Nanobody substitutions against a DUF488 domain-containing protein

The target was a DUF488 domain-containing protein with this sequence: MVNFKTIGYGGRDSNSLIKALKEMNAEAVIDVRHKPYCGWNRDFCGEVLKDKLAAEGIDYLWISDLGNMSRDINKIKLVNEARGIEKVLSVATQYEYDTVVLLCAEADEKKCHRSYVRDKLAAAVNLPSFHPV

The starting nanobody, numbered sequentially rather than by an antibody scheme, was: QVQLQESGGGSVQAGGSLRLSCVASGSSYTPDIMDWYRQAPGKQRELVAGITESGRTPYGDFVKGRFTISRDNAKNTVYLQMDSLKPEDTAVYYCAAISLDEWDPDDTYWGHGTQVTVSS

The two are predicted to dock like this:
């Protein structure tokens, strides 16, 4: 059964992010940022991050459907939650990932939508009607 | 947008081999995931093999070690080496590319397919 974890790159450089991902046994990183851009460190921009993770044997996928369009953390509004959840579950099943880590910017999980997404994915995997692919 | 061109299909006797190629073109970005699917008449499309950027290669259960997928990122090309072919492998084989970029989250691009026919 696939395991979903979360991470934020806030307060890290790319080396410490990669170290944390390896300690978590991450096989894939799902970027849930609305935009895969970081103005203060180019290493966290999607294309650069993808290459760095691939060099470490970690797949990177940006799924904009799971991006939060709300600026109010108490009012999460994802671009297309149902489609994003389905896509993550399909990819995780087809490529047999055991550990998938959801990534966003904020160091504090409580200031980011990634735990909401993780909980939705965990709930969907446990449904009796869950059929990968 | 991404365009996929399959090649290498044809007719072969049972026990023979074929090598399929799929070249991705049409834009400057590389698809994140590239797969081979097949569809026989009256059957549903099924995964033959997939390959991720990190090198994970899931195979359909029916493959049983007879097929090998590989990827040449410099050429944006995915290969399917098919050995020990059986009449049951007769199908149209499709290349699929999945890009999870920001513009279209349902971004599976399909080739038009290449016929593989295996005679007994």

All structures and outcomes here were computed, and none was confirmed by experiment.

The first candidate changed glutamate 53 to valine in the binder's CDR2, and predicted affinity increased greatly. Glu53 had formed a salt bridge with the target's Lys50 but also lay near its Asp51, a like charge. Val53 rested against target Ala54 and Gly57, and its backbone hydrogen-bonded to Asp59. Relieving the repulsion and fitting a compact nonpolar group there probably outweighed the lost salt bridge. This candidate became the parent.

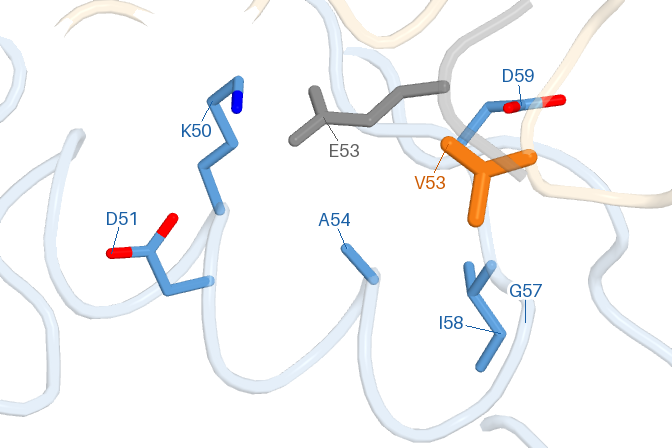
Glutamate 53 to valine near target Lys50, Asp51, Ala54 and Asp59, with the old side chain gray, the new one orange and target residues blue. These views use one predicted model apiece and draw its polar contacts as dashes; only those that persist from model to model count as bonds in the text.

Glycine 50 to arginine, threonine 52 to valine and serine 54 to glutamate in CDR2, with aspartate 107 to serine in CDR3, were strongly disfavored by the calculation. No reliable pose emerged. In the parent, the binder's Thr52 and Ser54 hydrogen-bonded to target Asp59. Valine lacks a hydroxyl and glutamate could repel that carboxylate, though no single substitution could be blamed.

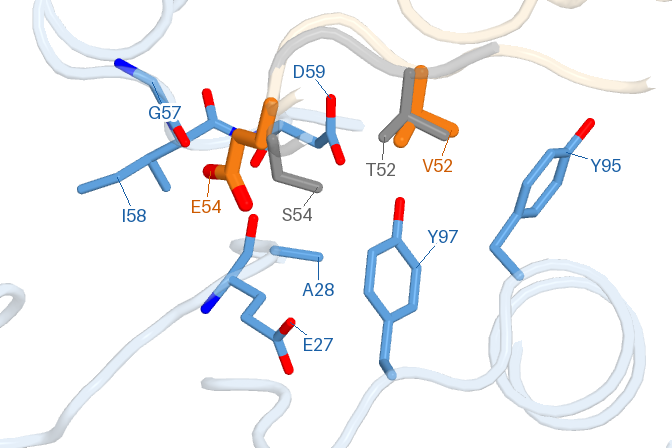
Serine 54 to glutamate and threonine 52 to valine, laid onto the parent's pose near target Glu27, Asp59 and Tyr95.

With serine 54 to leucine in CDR2, plus leucine 100 to phenylalanine, aspartate 101 to tyrosine and glutamate 102 to glutamine in CDR3, the modelled interaction got weaker. The new aromatic rings added packing, Phe100 against target Lys87 and Val91 and Tyr101 against Trp62. Leu54, however, made no hydrogen bond to target Asp59, and binder Val53 left Ala54 and Gly57. These losses may have outweighed the added contact, and the candidate was dropped.

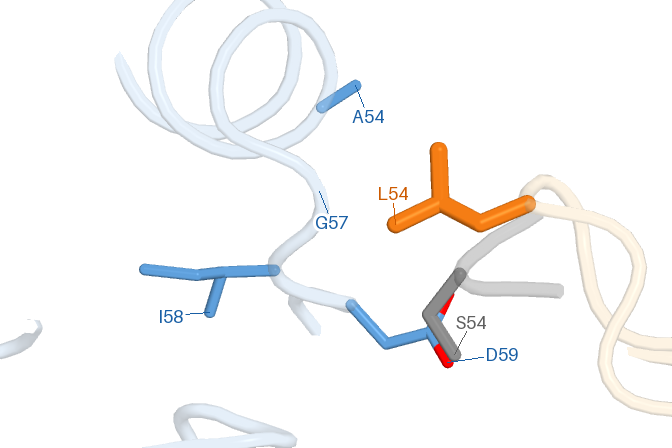
Serine 54 to leucine near target Ala54, Gly57, Ile58 and Asp59, with the parent laid onto the new pose.

Serine 54 to threonine, tried alone, was predicted to bind worse. Thr54 preserved the hydrogen bonding to target Asp59 and settled against Gly57 and Ile58. Its neighbor Val53 lost both its packing and its backbone bond to Asp59, suggesting that the added methyl group unsettled the loop in this parent.

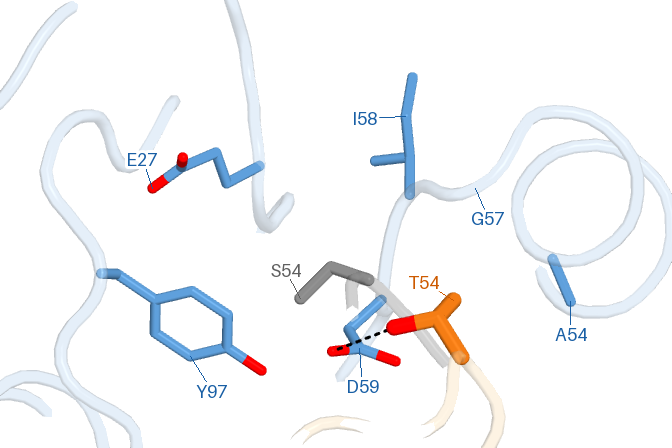
Serine 54 to threonine beside target Glu27, Gly57, Ile58 and Asp59.

In CDR1, threonine 30 to glutamate left predicted affinity essentially unchanged. Either residue hydrogen-bonded to the target's helical Lys50 through its backbone, which may explain why the side chain mattered little. The parent was retained.

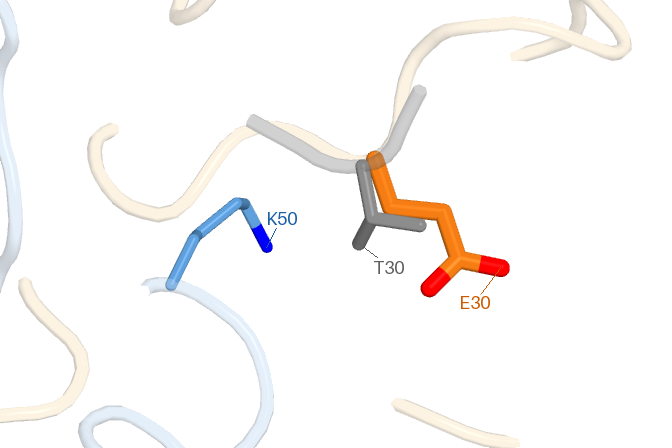
Threonine 30 to glutamate beside target Lys50.

Serine 54 to arginine was computed to be highly unfavorable, and the binder could no longer be placed with confidence. A positive charge might seem suited to the target's Glu27 and Asp59, but the long side chain probably could not fit where serine had bonded to Asp59 at close range.

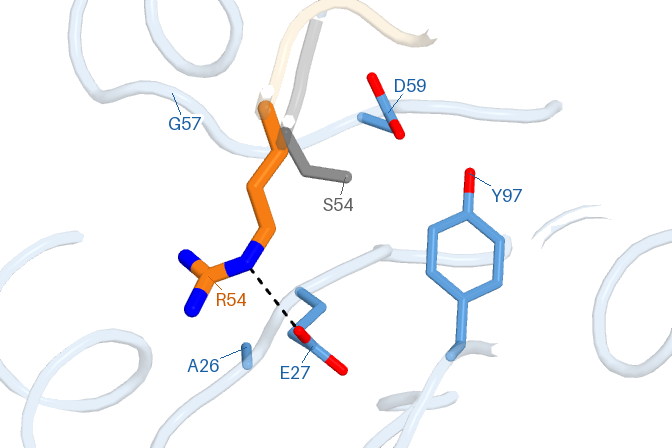
Serine 54 to arginine near target Glu27, Gly57, Asp59 and Tyr97.

Changing valine 53 to threonine decreased predicted affinity. Thr53 kept the backbone bond to target Asp59 and added a side-chain hydrogen bond, but gave up the packing against Ala54 and Gly57. Since the two residues are similar in shape, this spot appeared to prefer a nonpolar group to another polar partner for Asp59.

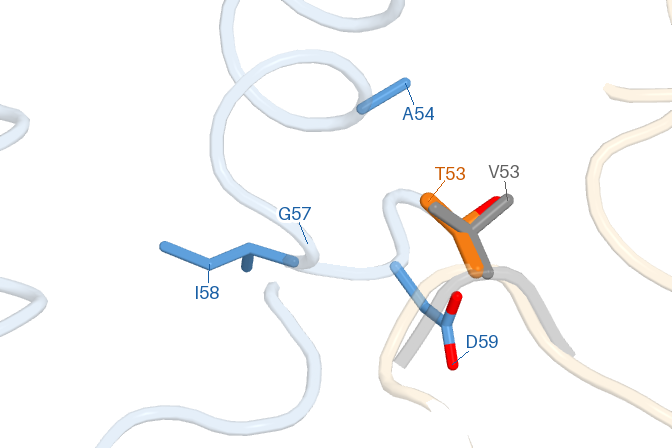
Valine 53 to threonine near target Ala54, Gly57 and Asp59.

The next candidate combined serine 54 to threonine and proline 58 to alanine in CDR2 with aspartate 101 to serine and aspartate 104 to threonine in CDR3, and the calculation favored it. Thr54 remained bonded to target Asp59, while Ala58 touched Gln94 as well as Tyr95, which the proline had already contacted. Where Asp101 had only grazed target Trp62, Ser101 lay against it and formed a hydrogen bond between the backbones. Thr104 merely brushed target Arg83.

Because Thr54 alone had been disfavored, the gain presumably came from the other substitutions or from the combination, which again cost Val53 its packing. All four were carried into the new parent.

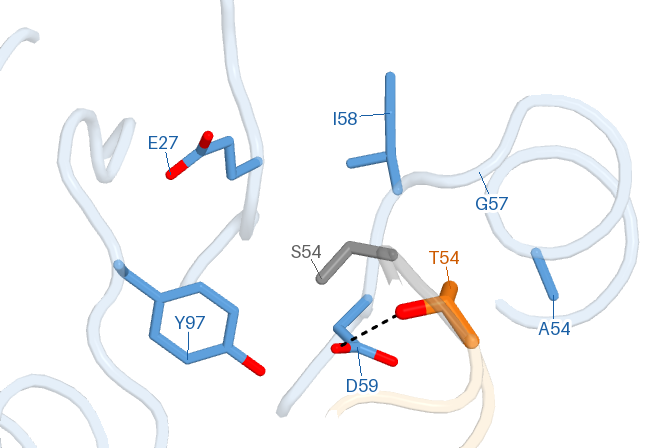
Serine 54 to threonine near target Ala54, Gly57, Ile58 and Asp59.

Threonine 54 to aspartate made the modelled interaction much weaker. The backbone bond to target Asp59 survived, but the side-chain hydrogen bond gave way to a close approach of like charges, and packing against Ala54 and Ile58 disappeared. Replacing a hydroxyl donor with a repelling carboxylate was the likely cause.

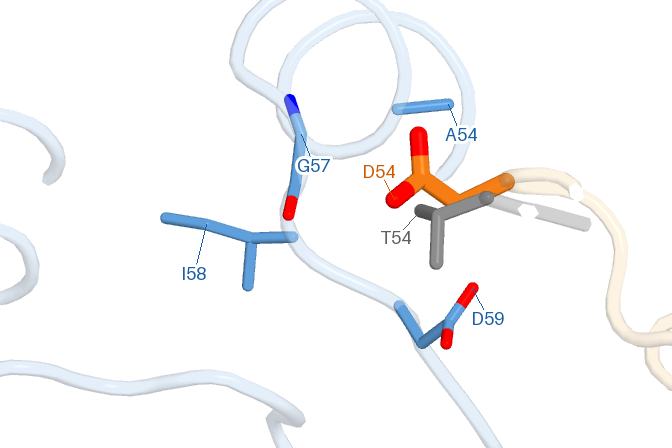
Threonine 54 to aspartate facing target Asp59, with Gly57 and Ile58 nearby.

The calculation was indifferent to aspartate 107 to glutamine in CDR3, so the parent stayed. Asp107 had formed a salt bridge with target Lys87, whereas Gln107 found no lasting partner. The bridge apparently contributed little, as is common for charge pairs that compete with water.

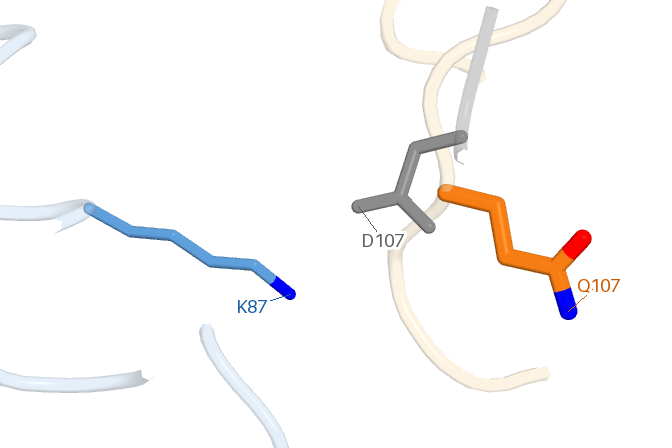
Aspartate 107 to glutamine near target Lys87.

Arginine 56 to asparagine, in CDR2, was computed to be unfavorable. Arg56 had paired with the target's Glu27, hydrogen-bonded to the backbone of Tyr95 and Glu96, and lain against Tyr95 and Tyr97. Asn56 kept only the Tyr95 packing, and was probably too short, as well as uncharged, to span these partners.

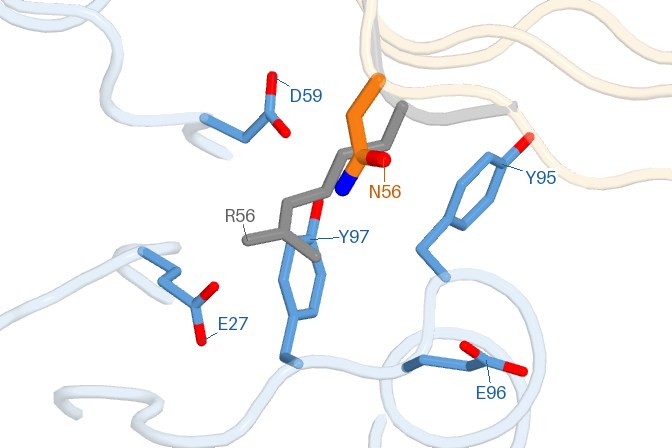
Arginine 56 to asparagine among target Glu27, Tyr95, Glu96 and Tyr97.

Predicted affinity hardly moved with isoleucine 33 to threonine in CDR1, which was not kept. Both side chains leaned on target Tyr95, so a smaller branched residue seemed sufficient. The salt bridge from binder Asp107 to Lys87 also vanished, again at no evident cost.

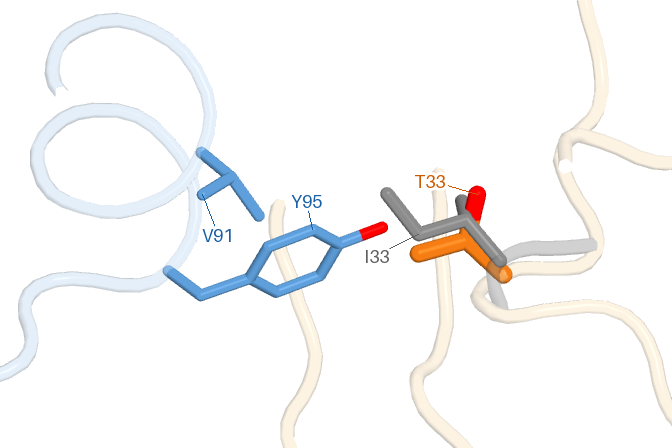
Isoleucine 33 to threonine near target Val91 and Tyr95.

Threonine 30 to aspartate was neither favored nor disfavored, and the parent stood. Asp30 retained the backbone bond to target Lys50 and added a salt bridge to it, but also approached Asp51. The attraction and repulsion may have cancelled.

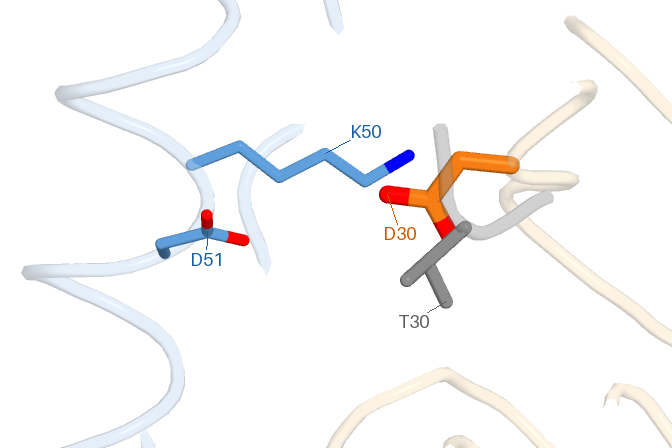
Threonine 30 to aspartate beside target Lys50 and Asp51.

A candidate carrying aspartate 32 to tyrosine in CDR1, arginine 56 to isoleucine in CDR2, and serine 101 to leucine and tryptophan 103 to tyrosine in CDR3 was predicted to bind far worse. The binder shifted on the target. Tyr32 and Ile56 still made nonpolar contacts but lost the salt bridges to target Lys50 and Glu27, respectively. Leu101 came away from Trp62, and binder Leu100 lost its hold on Leu61, Ile63 and Lys87. Trading polar anchors for hydrophobic bulk probably hurt, though the individual effects could not be separated.

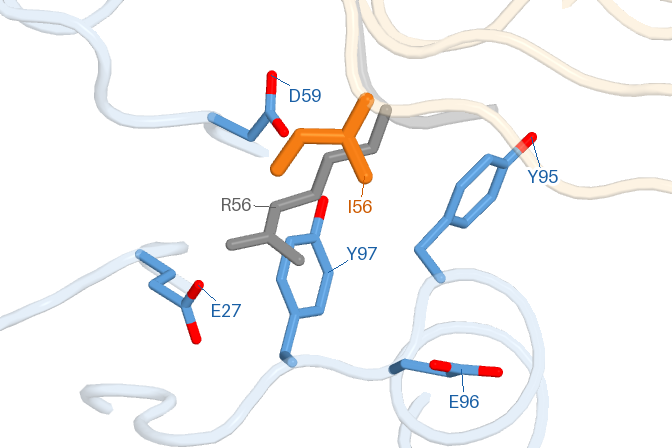
Arginine 56 to isoleucine near target Glu27, Tyr95, Glu96 and Tyr97.

Tyrosine 29 to valine and isoleucine 33 to leucine in CDR1, together with glycine 50 to leucine and arginine 56 to lysine in CDR2, sharply decreased predicted affinity. There was no dependable pose to inspect. Lysine keeps the charge but lacks arginine's broad hydrogen-bonding group, and leucine may have crowded target Tyr95, which binder Gly50 had only skimmed. Both explanations remained conjecture.

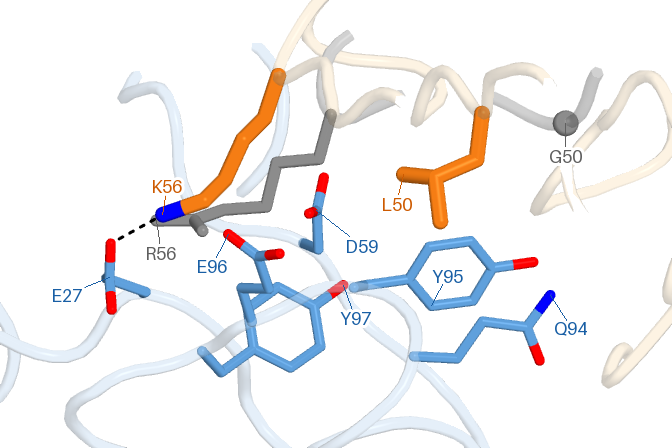
Arginine 56 to lysine and glycine 50 to leucine near target Glu27, Gln94 and Tyr95.

The modelled interaction became far weaker when tyrosine 29 to phenylalanine was joined with glycine 50 to alanine, isoleucine 51 to leucine and arginine 56 to glutamate. Again the pose was uncertain. The first three were modest changes at lightly contacting positions, whereas Glu56 reversed the charge facing target Glu27. That made it the likeliest culprit, although it was not tested alone.

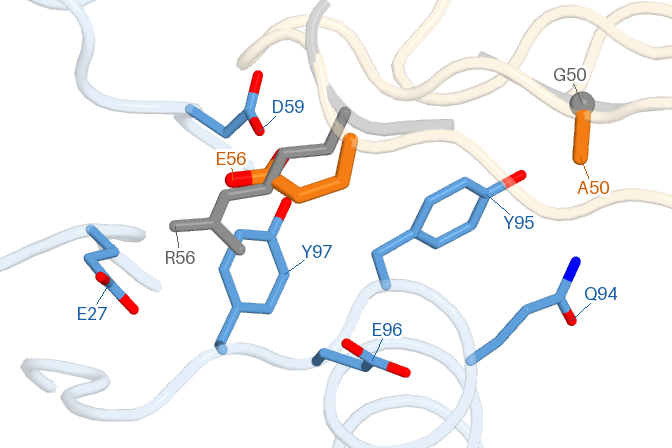
Arginine 56 to glutamate and glycine 50 to alanine, laid onto the parent's pose near target Glu27, Tyr95 and Glu96.

Tryptophan 103 to threonine, in CDR3, increased predicted affinity. The tryptophan had rested on the target's helical Arg83. Thr103 instead nestled against target Ser64 and Val79 and hydrogen-bonded to Arg83 through its backbone. The smaller side chain probably let the loop seat more closely, outweighing the loss of binder Leu100's contact with Ile63 and of the Asp107 salt bridge. This candidate became the parent.

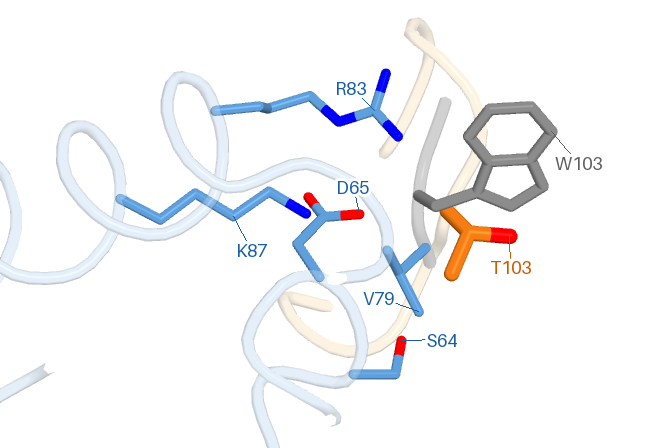
Tryptophan 103 to threonine among target Ser64, Val79 and Arg83.

Aspartate 107 to tyrosine made no real difference to the modelled interaction and was not adopted. Tyr107 lay against target Lys87, which the aspartate now scarcely reached, while binder Val53 lost its backbone bond to Asp59. As with glutamine, the position seemed tolerant.

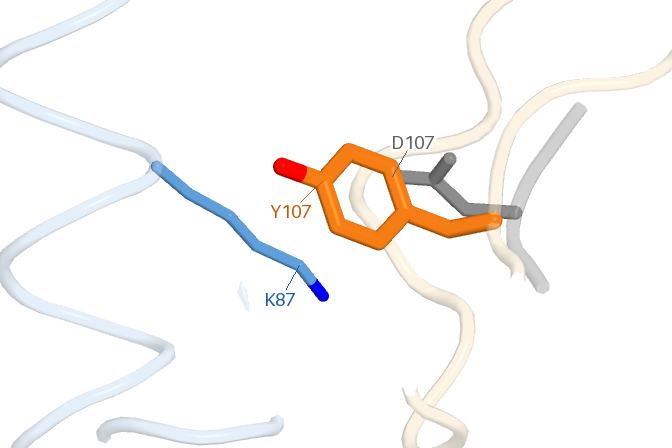
Aspartate 107 to tyrosine beside target Lys87.

The best design overall carried Val53, Thr54, Ala58, Ser101, Thr103 and Thr104. It had a confidently modelled interface and was predicted to bind far better than the starting nanobody.

Its sequence was: QVQLQESGGGSVQAGGSLRLSCVASGSSYTPDIMDWYRQAPGKQRELVAGITVTGRTAYGDFVKGRFTISRDNAKNTVYLQMDSLKPEDTAVYYCAAISLSETTPDDTYWGHGTQVTVSS

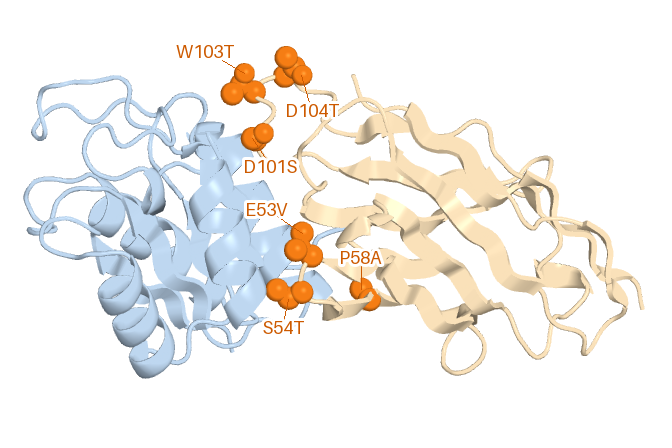
The final complex, with the target pale blue, the binder pale orange and side chains that differ from the start shown as orange spheres.

The predictions favored a CDR2 fitted closely around the target's Asp59 strand. They preferred nonpolar valine at binder position 53 and a small hydroxyl residue at 54, serine or threonine depending on the other substitutions, with Thr52 also bonding to Asp59. Arginine at 56 linked target Glu27 to the Tyr95 to Tyr97 segment, and every candidate replacing it was disfavored.

In CDR3, the calculation favored small threonine over tryptophan at 103. Ser101 bonded to target Trp62, Leu100 covered Leu61 and Lys87, and CDR1's Asp32 paired with Lys50, although none of these three was tested alone. Binder positions 30, 33 and 107 tolerated the single substitutions tried.

The predictions argued against acidic or long side chains at binder position 54, glutamate at 53 near target Asp51, and hydrophobic bulk added at the expense of polar anchors. Every candidate that enlarged binder Gly50 also lost its predicted pose, though always alongside other substitutions.